The target is the alginate biosynthesis transcriptional regulatory protein AlgB from Nereida, possibly just one domain of it: MDVLVLEDSQELRQVWCDFLEDEGHAVTAVDNAESAMAAMHEQPYDLLMLDLHLERGTSIGVSHYARTALPDCRIIMITGERVFAHGNHMAEMPGVDWLLRKPVSLPDLAALIDYAAMSHSPKAERA

Our starting binder is a nanobody: QVKLEESGGGLVQAGGSLRLSCAASGSDVSSLQTGWFRQAPGKEREFVADITPGIGIKYYADSVKGRFTIYRDNYKNTVYLQMNSLKPEDTAVYYCNANKYYDGVDYWGQGTQVTVSS

This is the structural model for those sequences.
């Protein structure tokens, strides 16, 4: 898959890029929302991995842009433990498919990405 | 569209156990981001546990790790919260929450009361 990673921690961004490339994915990694939108403007992606909290705001605007620009793209939102204390707030993040909470295990992430790749169909599951 | 019905709450002694159930209808539970939240009187609603659609990645609030287990039975279309080693501070109304892929809507159950006596 073509994967866009938005994570502002250089160390964690590198870990995820190396992991995803070892799994055979084409990875674009960025550290801010503006670069993420620029990347999506230049090419489509099959999967976004978005860290919700950035040094300057959140990635919610990136998820809104992706829902419009990349309607078939799957989105994993990754958040800190106590975010969404009053609910998951998925209504504020249209197009997000999975909400993961830190810390994220690499085996779980690998399994989720494999699941996303296998279920990547024009008629994404709706019930 | 999606409906959630909680059950299994009640009164229990400290150190005891309860299992909460959240029966879903209107969608397969495996296609939902589902979880449990709780609200004690005079406090904000707080996260307890959730489980992702598909492969079922689980996460727990620190206050319940090692004591609570979330799991899903797709055959019964139900999400469970097994609560062990209960403490008086676990006393709250417990709510089931679900989100449906592409729907963008939070679904909530009516809540079930859990009361832990010392």
């Amino acid at each position: 898959m073509d994967v866009l990673v938005l994570e502002d921690s250089q160390e964690l961004r590198q870990v995820w890029c190396d992991f995803l490339e070892d799994e055979g994915h084409a990875v674009t990694a960025v550290d801010n929302a503006e670069s993420a939108m620029a990347a999506m403007h230049e090419q489509p992606y099959d999967l976004l991995m978005l860290d919700l909290h950035l040094e300057r705001g959140t990635s919610i605007g990136v998820s809104h842009y992706a829902r419009t620009a990349l309607p078939d793209c799957r989105i994993i939102m990754i958040t800190g433990e106590r975010v969404f204390a009053h609910g998951n707030h998925m209504a504020e993040m249209p197009g997000v498919d999975w909400l993961l909470r830190k810390p994220v295990s690499l085996p779980d992430l690998a399994a989720l990405i494999d699941y996303a790749a296998m279920s990547h169909s024009p008629k994404a599951e709706r019930a | 569209q999606v409906k959630l019905e909680e059950s299994g709450g009640g009164l229990v002694q400290a150190g005891g156990s309860l299992r909460l159930s959240c029966a879903a209808s209107g969608s397969d539970v495996s296609s939902l981001q589902t979880g449990w939240f709780r609200q004690a009187p005079g406090k904000e609603r707080e996260f307890v546990a959730d489980i992702t659609p598909g492969i079922g990645i689980k996460y727990y609030a620190d206050s319940v790790k090692g004591r609570f287990t979330i799991y899903r039975d797709n055959y019964k279309n139900t999400v469970y919260l097994q609560m062990n080693s209960l403490k008086p501070e676990d006393t709250a109304v417990y709510y089931c929450n679900a989100n449906k892929y592409y729907d963008g809507v939070d679904y909530w159950g009516q809540g079930t009361q859990v009361t832990v006596s010392s």

Numbering runs sequentially along each chain, with no antibody scheme. Every structure here is a model, and every verdict on binding is computed from the modelled interface rather than measured.

Let's look at the site. The nanobody's framework covers the target's A85–G87 loop, and CDR3 reaches target N88, M90 and D97. CDR2 lies over the strand from W98 to R101 and a neighbouring helix bearing A111, L112 and Y115.

The first mutant combines S27→D in CDR1 with Y101→L in CDR3, and its predicted affinity is higher. Position 27 makes no lasting contact either way. The tyrosine rested on target D97, whereas the leucine packs against V96, W98 and L99 and forms a backbone hydrogen bond with G95. Leucine plausibly suits that nonpolar patch, though we can't separate the mutations. This becomes the parent sequence.

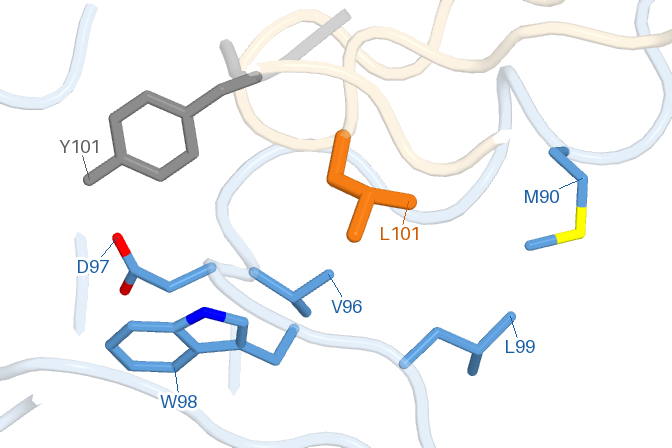
Y101→L near target V96, D97, W98 and L99, with the old binder laid onto the new pose (old side chain gray, new orange, target blue). Dashes in these pictures mark polar contacts in a single prediction; some don't hold up in repeat predictions, and the text doesn't count them.

With D50→E in CDR2, predicted affinity is essentially unchanged. Both acids form a salt bridge with target R101, so the extra length seems tolerated. We keep aspartate.

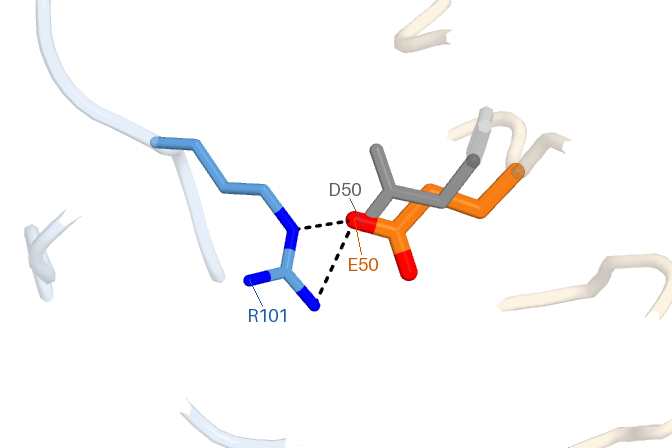
D50→E beside target R101.

Pairing Q33→M in CDR1 with I55→L in CDR2 is expected to reduce affinity sharply. The glutamine hydrogen-bonded to the backbone of target L99, which methionine's side chain cannot replicate, and the isoleucine packed on A111, L112 and Y115. The mutant has no reliable pose, so either mutation could be responsible, and neither is kept.

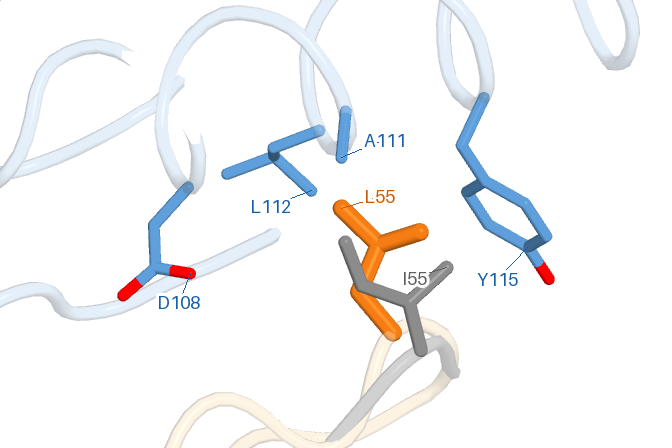
I55→L near target D108, A111, L112 and Y115, with the mutant laid onto the earlier pose.

Next come S31→R in CDR1 and G54→R and I55→V in CDR2, together a predicted gain. Where serine had no steady partner, R31 hydrogen-bonds to the backbone of target A124, E125 and A127. Glycine only grazed target Y115, but R54 packs against it and forms a salt bridge with E125, while V55 preserves the helix contacts. Long, positive side chains may help by reaching the target's C-terminal end. All three mutations enter the parent sequence.

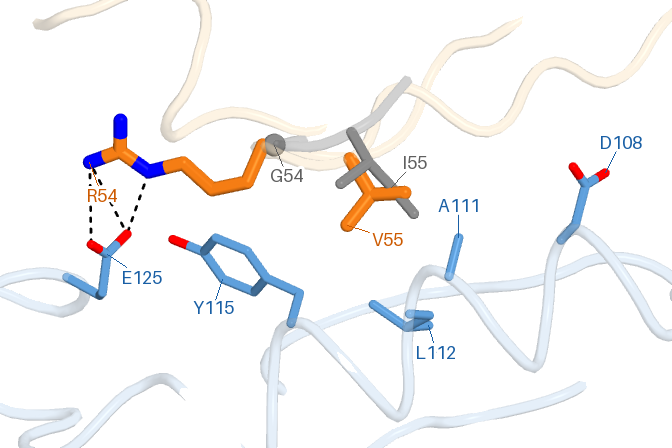
I55→V and G54→R with target A111, L112, Y115 and E125.

D106→E, in CDR3, is expected to enhance affinity. The aspartate only brushed target H89 and M90, while glutamate packs on N88 and hydrogen-bonds to its backbone. One more methylene apparently supplies the reach. Contacts with target R82 and A127 disappear elsewhere, but we carry E106 forward.

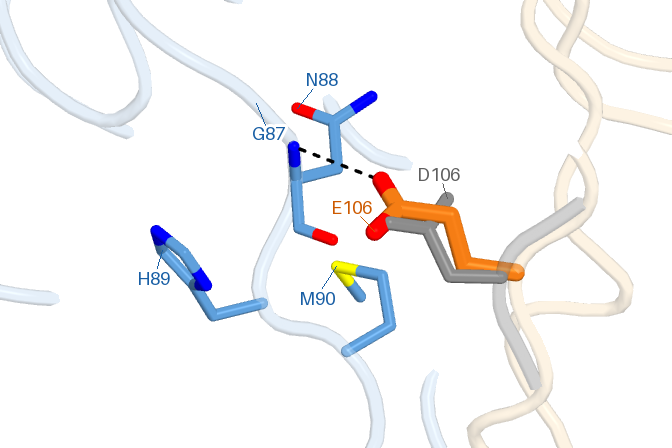
D106→E beside target G87, N88, H89 and M90.

The mutant with I57→T and Y59→K in CDR2 and E106→I in CDR3 is expected to be a much weaker binder. In the parent sequence, I57 packs on target L100, D108 and L112, Y59 lies against R101 and hydrogen-bonds to the K102 backbone, and E106 holds N88. Now the nanobody sits differently, with T57 and K59 skimming target H41 and I106 on H64. Disturbing several anchors at once probably costs it the original pose, and we discard the mutant.

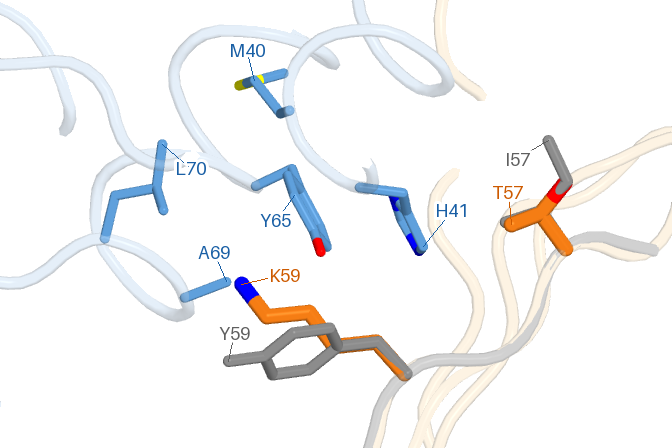
Y59→K and I57→T near target M40, H41 and Y65, with the old binder laid onto the new pose.

Combining D50→G, Y59→F and, in CDR3, Y102→F brings a large predicted loss, and no dependable pose emerges. Glycine gives up the salt bridge to target R101. The phenylalanines lack hydroxyls, including the one likely bonding Y59 to target K102. Binder Y102 had packed on target R67, G95 and R126. We can't apportion the blame, and the parent sequence stands.

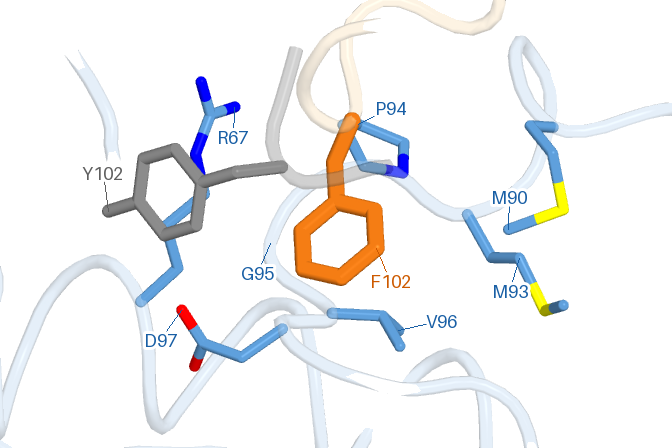
Y102→F near target R67, G95 and V96, with the mutant laid onto the earlier pose.

For V55→M with I57→A, predicted affinity is far lower. Both original residues press branched side chains against the target helix around L112. Methionine may crowd that surface, and alanine may leave a gap, but without a trustworthy pose these remain guesses. Both are dropped.

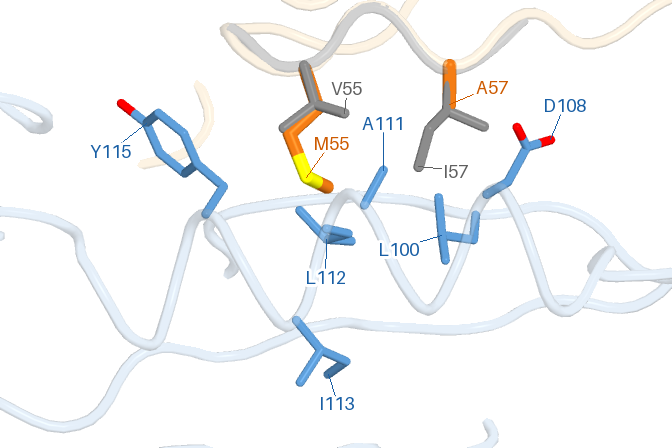
V55→M and I57→A near target L100, A111, L112 and Y115, with the mutant laid onto the earlier pose.

S30→D, in CDR1, is expected to reduce affinity greatly. Neither residue touches the target consistently, and the only contact lost is the hydrogen bond from binder R31 to the A127 backbone. That hardly explains so large an effect. Serine stays.

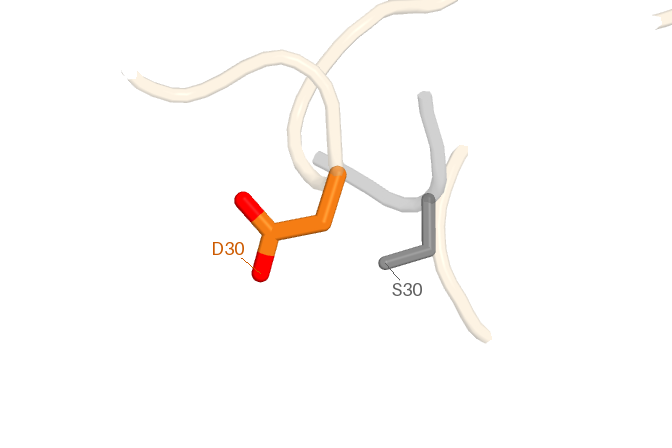
S30→D, with no target residue close enough to draw.

G56→D, in CDR2, gives a predicted gain. This position also lacks a steady contact before and after. However, binder R54 now packs on target E125 and hydrogen-bonds to its backbone, and binder N99 packs on N88. Replacing a flexible glycine may settle the loop and so position its neighbours. D56 joins the parent sequence.

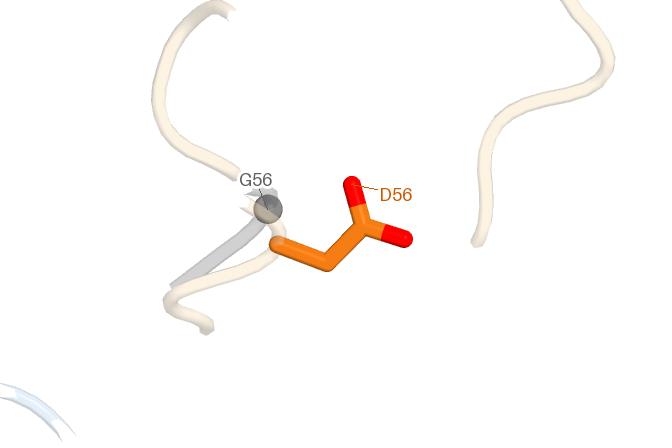
G56→D, with no target residue close enough to draw.

With D50→W, predicted affinity is much lower. The tryptophan packs against target F84, M90, L99 and R101, but the salt bridge is gone, as are binder Q33's packing on L99 and hydrogen bonds from binder R31 and R45. Since glutamate was tolerated, this spot seems to favor a charge partner for R101 over nonpolar bulk. We retain D50.

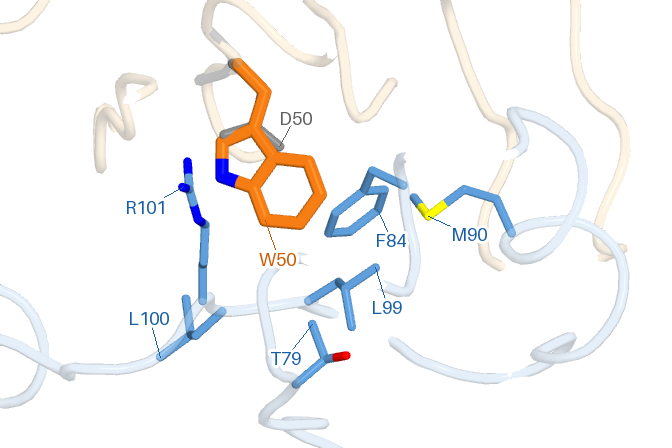
D50→W among target F84, M90, L99 and R101.

Y102→A is expected to make a weaker binder. The tyrosine packed on target R67, G95 and R126, hydrogen-bonded to R126, and paired its backbone with G95 and V96. Alanine keeps only the V96 backbone bond, and binder R54 loses its packing and backbone bond with E125. A broad ring with a polar tip seems well suited to these arginines, so it stays.

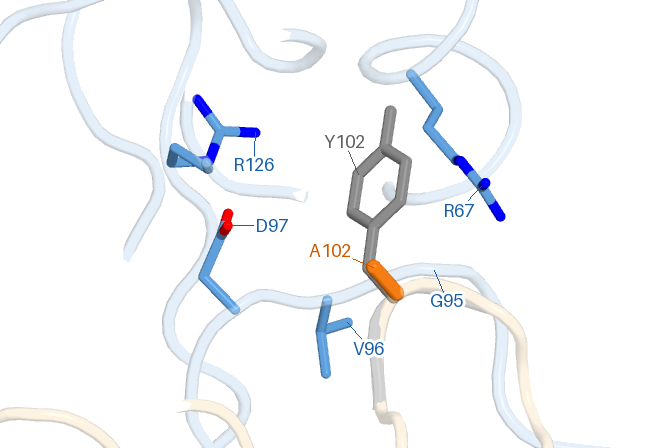
Y102→A with target R67, G95, V96 and R126.

T52→M with I57→T, both in CDR2, produces a steep predicted loss. T52 sat at the fringe of target W98, L99 and L100, where methionine might not fit, and threonine at 57 would put a hydroxyl against the target's leucines. No convincing pose is available to distinguish these explanations, and we keep neither mutation.

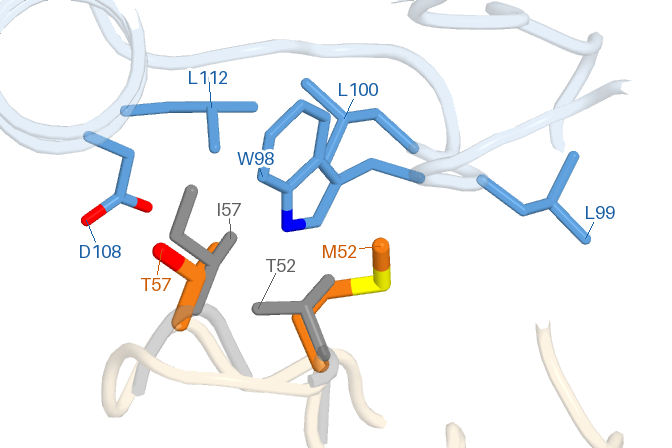
I57→T and T52→M near target W98, L100 and L112, with the mutant laid onto the earlier pose.

I57→V leaves predicted affinity about level. Valine packs on the same target L100, D108 and L112, although binder N99 slips off N88. It is nearly threonine's shape, which hints that nonpolar character matters here more than exact size. The parent sequence keeps isoleucine.

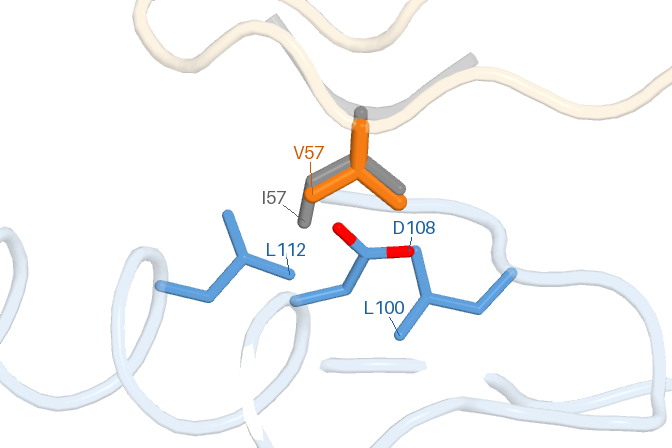
I57→V against target L100, D108 and L112.

R31→M also makes little difference to predicted affinity. The hydrogen bonds to the backbone of target A124, E125 and A127 give way to a faint touch on E125. So those bonds appear dispensable, and R31 may not have driven the earlier predicted gain. It remains in place.

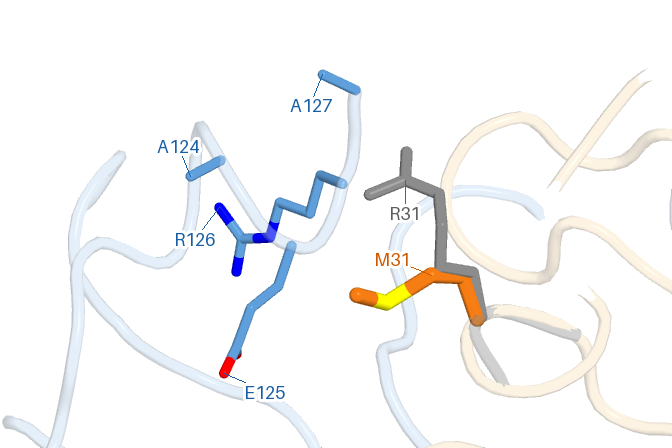
R31→M beside target A124, E125 and A127.

I57→E together with Y102→K is expected to reduce affinity severely, and the model finds no credible pose. In the original arrangement, glutamate would face the target's leucines and acidic D108, while lysine would replace the ring beside R67 and R126. Either charge could be repelled, and both mutations are set aside.

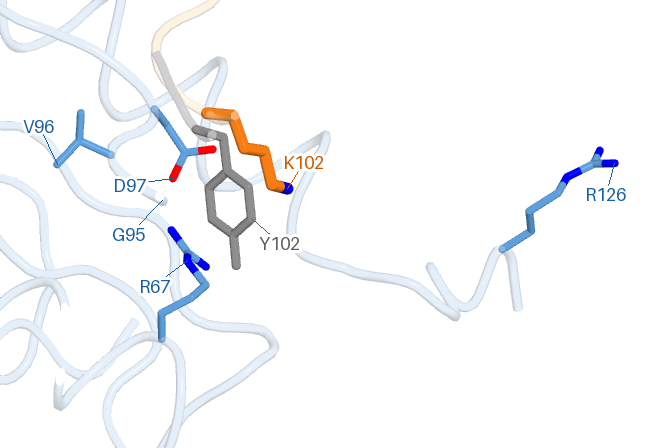
Y102→K with target R67, G95, V96 and R126.

The best design overall carries S27→D, S31→R, G54→R, I55→V, G56→D, Y101→L and D106→E. Its interface is modelled with confidence, and its predicted affinity is far higher than at the start: QVKLEESGGGLVQAGGSLRLSCAASGDDVSRLQTGWFRQAPGKEREFVADITPRVDIKYYADSVKGRFTIYRDNYKNTVYLQMNSLKPEDTAVYYCNANKLYDGVEYWGQGTQVTVSS

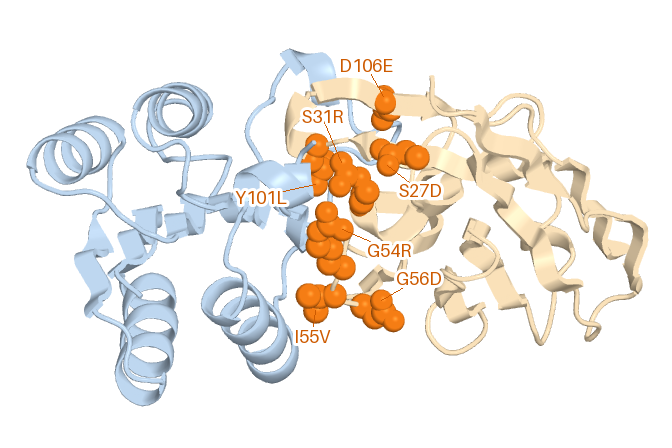
The final complex, with the target pale blue, the binder pale orange and side chains that differ from the start as orange spheres.

So what does this target want? In CDR2, the predictions favor an acid at 50 opposite target R101, and branched nonpolar residues at 55 and 57 against the helix around L112. They favor aspartate over glycine at 56. In CDR3, they favor tyrosine at 102 by target R67 and R126, and glutamate at 106 to reach N88. Binder L101 on the nonpolar patch and R54 at Y115 and E125 belong to the favored design too, though neither was tested alone. Binder Q33, Y59 and the framework contacts on the A85–G87 loop are sensible to preserve, while position 31 looks more forgiving.

The predictions argue against tryptophan at 50, alanine at 102 and, for unclear reasons, aspartate at 30. With less certainty, because these came in combinations, they also disfavor a polar or very small residue at 57 and a positive charge at 102.